Varying a minibinder against a DUF4843 protein

The target is a DUF4843 domain-containing protein from Butyricimonas paravirosa, modelled with this sequence: MTTKYLIYTGIFLLFGACSNKAIYYNPDQKRSIYFNWDLSKYVSNVAPDTVFFSFAIYEEKEVEYRIPVKSMGMSVDEDQYFELEVVEDSTTAEFGKHYEFGTLIIPKNEVEGVLSLKLKRTEDLMNHPVLLYLKFRENDYFRPMEGDHYCLSIMDGKLAQPTWWASYYLGEYNNNH

The starting design is a 77-residue helical minibinder: SNFSPDELNEMAQETLRRIRNVRREGKRAAKAGELDAGTKARLRQELIDLQEEVRRKSPELAAFLASIFQLAMEPFQ

Predicted complex (target, then binder):
């Protein structure tokens, strides 16, 4: 530990540097919440930049989409609500039109829960995807982990109609980007 | 990539159609009370084989569809 990176430990906030370092568990410190990726399900064992969802594999008009979430720290003996920020500059999905939130709870005595979304099939999805970029918001129970986010691309490609998304995401990106 | 955008779109559409058919078969079996462990294993294997077929043709398309394959396999876990 011979680096300047330890400079912060004294006065910081903070920074504990090393933070990265060391994360202090203090009984008075608010627990962190984060998206609980199962990395074994991804080809490179790395969370993707964007998760793709397509209504083309569903017959239903509304689909429950579940995102695993987890908290750090000790569980508590009550249901623990979490809250989301929809990052406007990175989101094109419209609340109520393309999605609604379902249950946003880590159950009592648990550290794992589910972010539940109701995804809605709308005709515009045949013409373009929409993006939903989520971060956790700090509330009474939880604080977000730095940099933690979930980006969902919602699309539809009914079999009887051409789908733009493969041309957009694969043709352009595969050839040049 | 060795494929044009139109070719990739056609490959994606065919793949999505085949995925949908497997999921539809699974739903019918579930409604009939016939989605037992053996049927789940067979349908899951059909999706695995399709994913590998796509990967052999276009690793890029397979990467794009990976999360969709994951969703498709969920009922057959």
């Amino acid at each position: 530990m011979t680096t300047k990176y330890l400079i912060y430990t004294g006065i910081f906030l903070l920074f504990g540097a090393c933070s990265n370092k060391a994360i202090y568990y203090n009984p008075d410190q608010k627990r962190s919440i984060y998206f609980n990726w199962d990395l074994s399900k991804y080809v490179s064992n790395v969370a993707p930049d964007t998760v793709f969802f397509s209504f083309a594999i569903y017959e239903e008009k509304e689909v429950e989409y579940r995102i695993p979430v987890k908290s750090m720290g000790m569980s508590v003996d009550e249901d623990q609500y979490f809250e989301l920020e929809v990052v406007e500059d990175s989101t094109t999905a419209e609340f109520g039109k393309h999605y609604e939130f379902g249950t946003l709870i880590i159950p009592k005595n648990e550290v794992e829960g589910v972010l539940s979304l109701k995804l809605k099939r709308t005709e515009d999805l045949m013409n373009h995807p929409v993006l939903l970029y989520l971060k956790f918001r700090e509330n009474d129970y939880f604080r977000p982990m730095e940099g933690d986010h979930y980006c969902l691309s919602i699309m539809d490609g009914k079999l009887a109609q051409p789908t733009w998304w493969a041309s957009y995401y694969l043709g352009e990106y595969n050839n040049n980007h | 990539s060795n494929f044009s955008p139109d070719e990739l779109n056609e490959m994606a559409q065919e793949t999505l159609r085949r995925i949908r058919n497997v999921r539809r078969e699974g739903k019918r079996a579930a409604k009939a009370g016939e989605l037992d462990a053996g049927t789940k294993a067979r349908l899951r294997q059909e999706l695995i084989d399709l994913q590998e077929e796509v990967r052999r043709k276009s690793p890029e398309l397979a990467a794009f569809l990976a999360s969709i394959f994951q969703l498709a396999m969920e009922p057959f876990q």

The binder meets the site with its first and third helices. The first lies across the target's Trp165, Ala56 and Ile57 and reaches an acidic loop carrying Glu59 and Glu60. The third covers an aromatic surface that includes the target's Phe52, Phe53, Tyr65 and Tyr169. Nothing here comes from a binding experiment: both structures and outcomes are computed. Each step makes one mutation in the parent sequence, meaning the best design so far.

The first step is L8S, in the first helix, and the ranking barely moves. Leu8 rests against the target's Leu170, whereas the small, polar serine finds no lasting partner. That hydrophobic contact appears dispensable, but removing it brings no gain, so Leu8 stays.

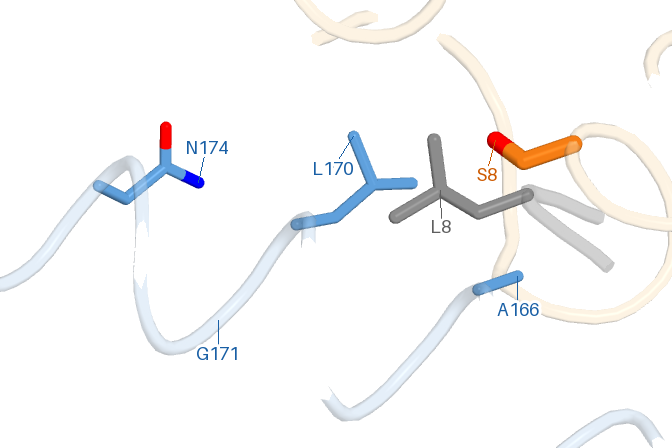
L8S, with the old side chain in gray, the new one in orange, and the target's Ala166, Leu170, Gly171 and Asn174 in blue. Dashes in these pictures mark polar contacts in a single prediction; some don't hold up in repeat predictions, and the text doesn't count them.

E74D shortens an acidic side chain in the third helix and ranks about level with the parent sequence. Neither residue keeps a steady hold on the target. Elsewhere, the binder's Arg23 gains a salt bridge to the target's Glu60, with no evident benefit. The mutation is not kept.

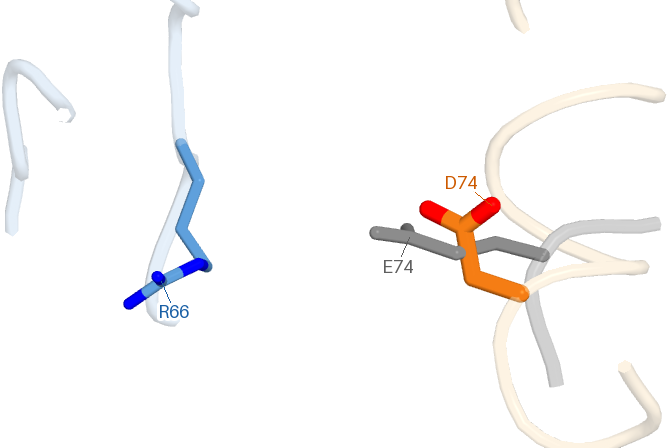
E74D, shown with the target's Arg66.

With S1T, at the binder's N-terminus, the modelled interaction is essentially unchanged. Ser1 only grazes the target's Asn174, and threonine makes no consistent contact, so there is probably little at stake here. Serine remains.

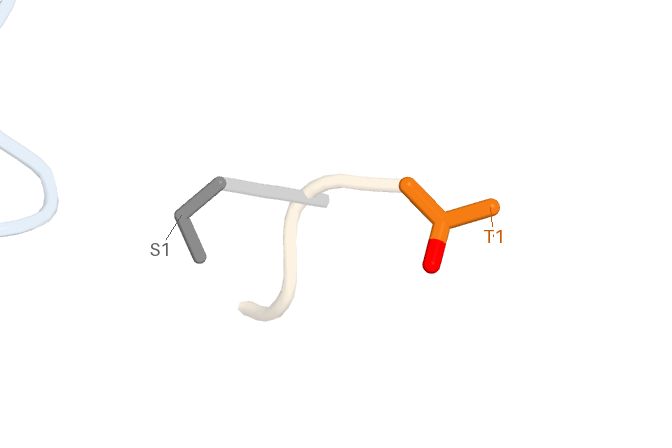
S1T, with the old binder laid onto the new pose and no target residue near enough to draw.

A72G removes a methyl group from the third helix, and the modelled interaction gets much stronger. Alanine and glycine both just brush the target's Ile57, so the contacts do not explain the gain. Glycine usually destabilizes a helix, but here the extra room may let the binder settle more comfortably against the target. Gly72 becomes part of the parent sequence.

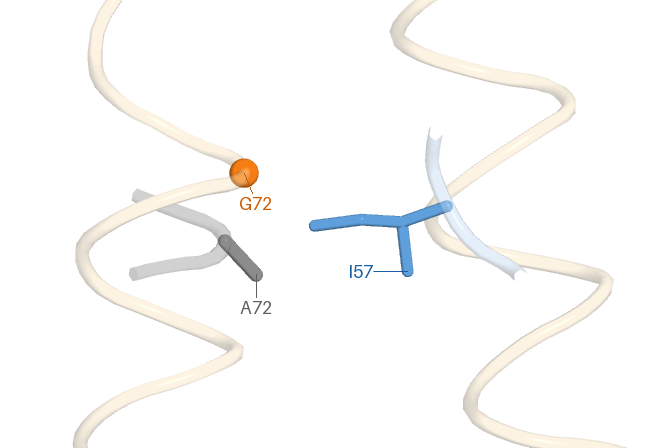
A72G beside the target's Ile57.

S67K, further back along the same helix, ranks far lower. Ser67 hydrogen-bonds to the backbone of the target's Phe52, which lies in a strand. Lysine leans against that residue without making the bond, and the binder shifts. Its Phe64 loses the target's Phe52, its Ile68 loses Ile57, and its Lys27 loses the salt bridge to Glu59. New contacts from the binder's Arg20 and Leu71 do not compensate. A long, charged side chain seems a poor fit this close to the strand, and the mutation is dropped.

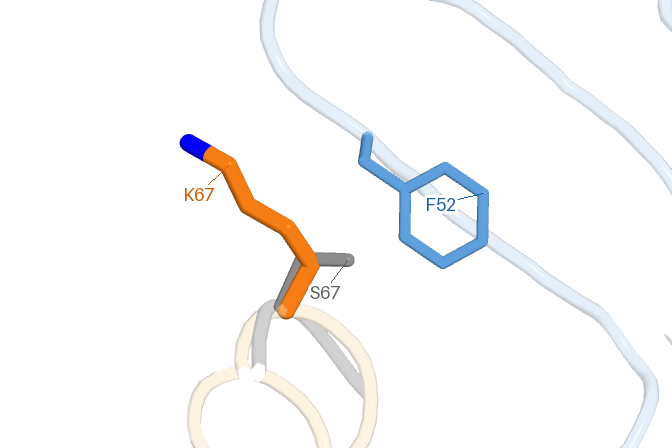
S67K and the target's Phe52, with the old binder laid onto the new pose.

Back in the first helix, N9M leaves the ranking about where it was. Asn9 makes only glancing contact with the target's Ala160, Gln161 and Trp165. Methionine, longer and more hydrophobic, settles against the latter two, yet the added packing seems to count for little. Asn9 is retained.

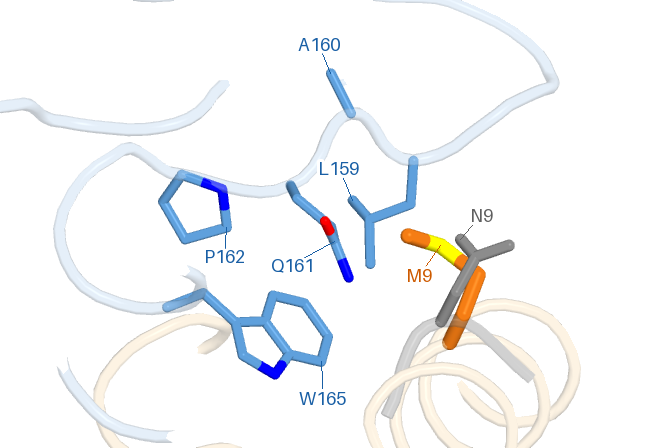
N9M among the target's Leu159, Ala160, Gln161, Pro162 and Trp165.

I68Q puts a polar residue in the third helix, and the modelled interaction holds steady. Ile68 sits against the target's Phe52 and Ile57. Glutamine instead runs along Phe52, Phe53 and Ser54 and hydrogen-bonds to the Ser54 backbone, while the binder's Leu16 picks up contact with Phe52. This looks like an even trade, and the parent sequence keeps isoleucine.

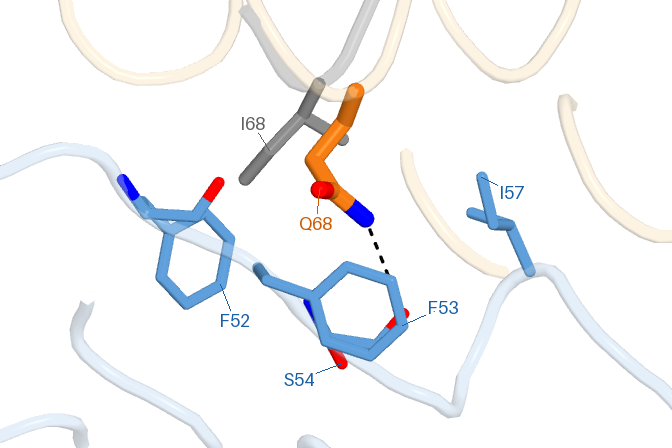
I68Q with the target's Phe52, Phe53, Ser54 and Ile57.

With I68E at the same position, the modelled interaction gets much weaker. Glutamate also bonds to the backbone of the target's Ser54, but it has none of the packing that isoleucine or glutamine provides. A new hydrogen bond from the binder's Arg20 to the backbone of the target's Ala56 does not rescue it. Since glutamate and glutamine are nearly the same shape, the likely cost is placing a charge against a hydrophobic patch. Ile68 stays.

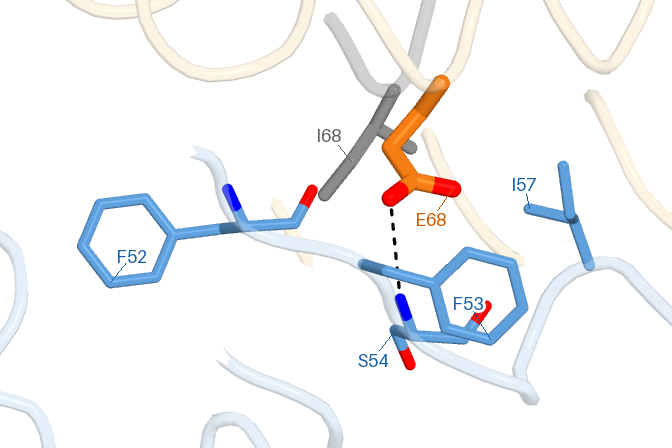
I68E with the target's Phe52, Phe53, Ser54 and Ile57.

I68Y brings an aromatic ring to this position and ranks far below the parent sequence. Tyrosine keeps isoleucine's contacts with the target's Phe52 and Ile57, adds Phe53 and Ser54, and hydrogen-bonds to the backbone along that strand. Those contacts alone do not explain the drop. The ring may be too bulky for a space that accepts isoleucine and glutamine, and it is not carried forward.

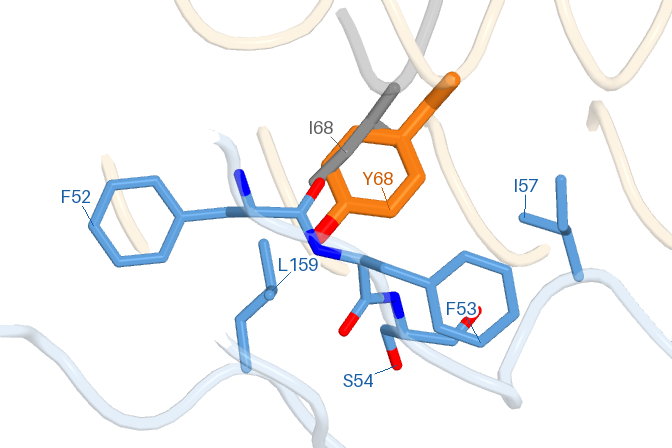
I68Y with the target's Phe52, Phe53, Ser54, Ile57 and Leu159.

The next step, S67N, ranks higher. Asparagine preserves serine's hydrogen bond to the backbone of the target's Phe52, adds one to Tyr65, and fits against Val51. A compact, neutral amide apparently reaches further than serine without the disruption that lysine causes. Asn67 joins Gly72 in the parent sequence.

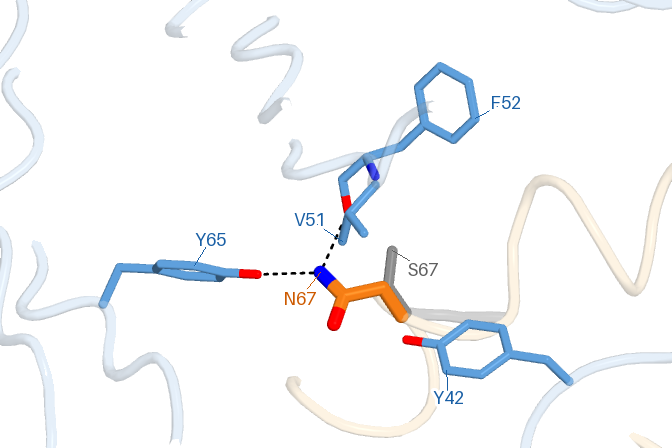
S67N with the target's Tyr42, Val51, Phe52 and Tyr65.

One helical turn along, Q70R makes no real difference to the ranking. Gln70 lies against the target's Lys41, while arginine leaves that residue and only skims Tyr65 and Arg66. Nearby positive charges may discourage a closer approach, but the lost contact seems to cost little. Gln70 remains.

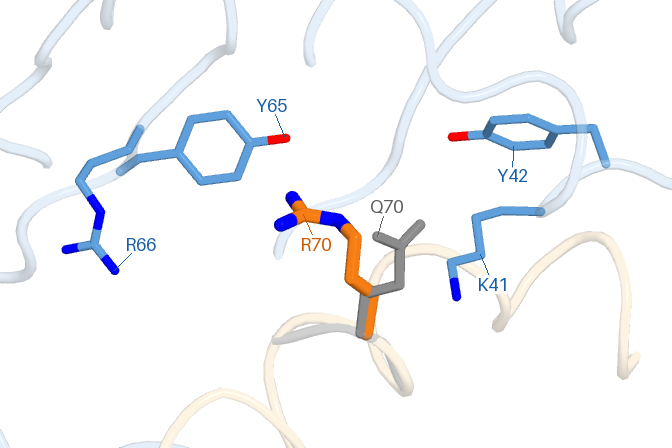
Q70R with the target's Lys41, Tyr42, Tyr65 and Arg66.

R24Y, in the first helix, leaves the modelled interaction about as strong as before. Arg24 both touches the target's Glu59 and forms a salt bridge with it. Tyrosine keeps the contact without the charge pairing, which suggests that this bridge is not essential. The parent sequence is unchanged.

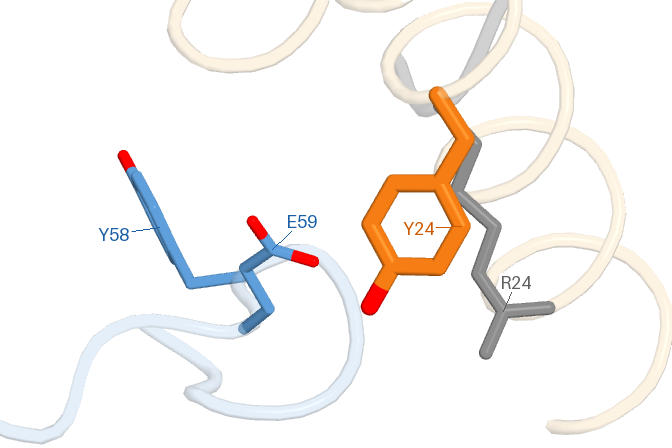
R24Y beside the target's Tyr58 and Glu59.

Next door, R23L ranks on a par with the parent sequence. Arg23 lies over the target's Ile57 and Tyr58 and hydrogen-bonds to the Ile57 backbone. Leucine covers the same residues without that bond, and elsewhere the binder's Glu60 gains contact with the target's Tyr173. Nonpolar contact may be all that position 23 needs, though arginine is kept.

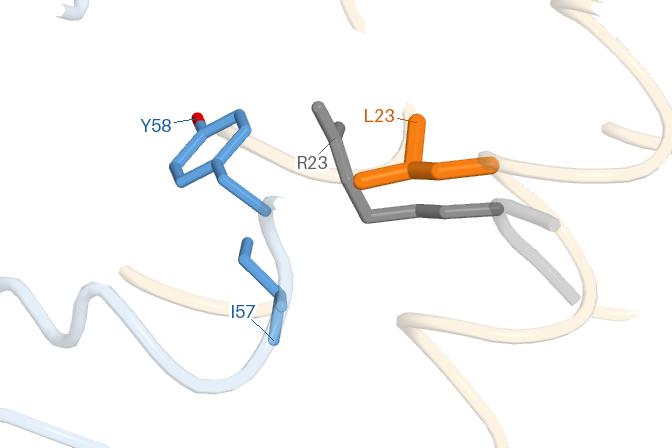
R23L against the target's Ile57 and Tyr58.

K27E reverses a charge in the first helix, with little effect on the ranking. Lys27 forms salt bridges with the target's Glu59 and Glu60, whereas glutamate scarcely reaches Glu59. The binder's Phe64 also loses contact with the target's Met155. Water may screen the charges around this loop enough to make the reversal tolerable. Lys27 stays.

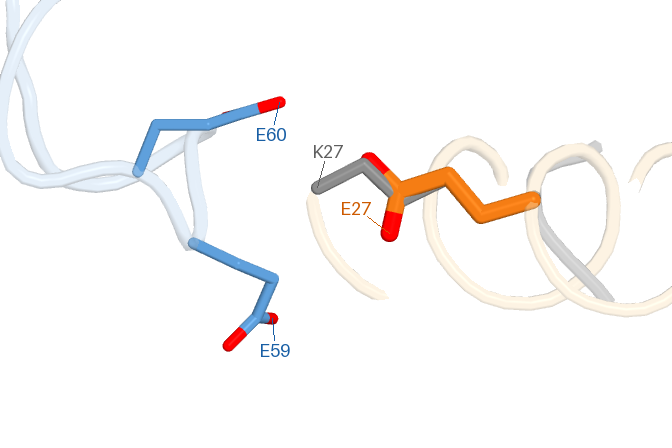
K27E near the target's Glu59 and Glu60.

Q13F adds an aromatic ring to the first helix, and the modelled interaction stays much the same. Gln13 lightly touches the target's Gly157 and Trp165, while phenylalanine rests on Gly157 and Lys158. The binder also gains a hydrogen bond from Asn9 to the backbone of the target's Leu159, a salt bridge from Glu10 to its Lys158, and packing from Leu61 onto its Trp165. Why these add up to no improvement is unclear, and the mutation is left out.

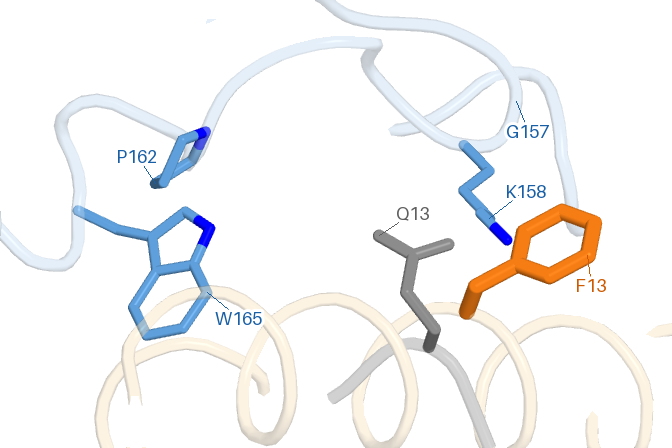
Q13F with the target's Gly157, Lys158, Pro162 and Trp165.

The best design overall carries A72G and S67N, ranks far higher than the start, and has a confidently predicted interface. Its sequence is: SNFSPDELNEMAQETLRRIRNVRREGKRAAKAGELDAGTKARLRQELIDLQEEVRRKSPELAAFLANIFQLGMEPFQ

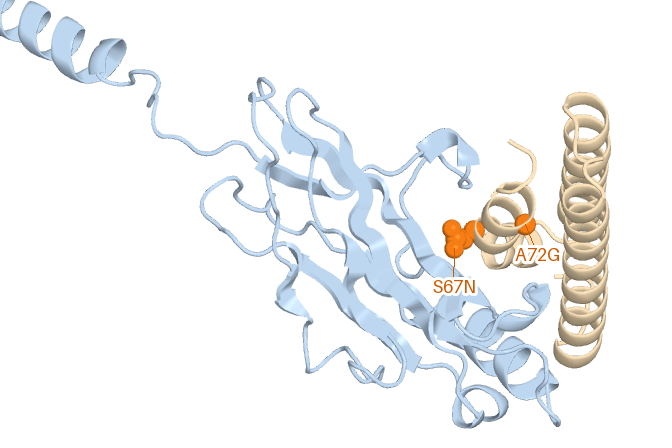
The whole final complex, with the target in pale blue, the binder in pale orange, and the changes S67N and A72G as orange spheres.

For this target, the predictions favor a binder that fits closely against the Phe52 strand and nearby Ile57. In the binder's first helix, Leu16, Ile19, Arg20 and Arg23 gather around the target's Ile57. In the third, Phe64 meets the target's Phe52, Met155, Trp165 and Tyr169, and Leu71 meets its Phe53 and Tyr65. Of these binder residues only Arg23 is varied, so the roles of the others rest on the modelled structure alone.

The ranking responds most to binder positions 67, 68 and 72. At 67, the predictions favor a compact, neutral side chain that hydrogen-bonds to the strand, with asparagine ahead of serine. At 68 they favor a medium-sized, uncharged residue, either isoleucine or glutamine, and at 72 they favor glycine over alanine. They argue against lysine at 67 and against glutamate or tyrosine at 68. Salt bridges to the target's acidic loop can be given up one binder residue at a time with little predicted cost, and extra packing from binder positions 9 or 13 brings no clear predicted gain.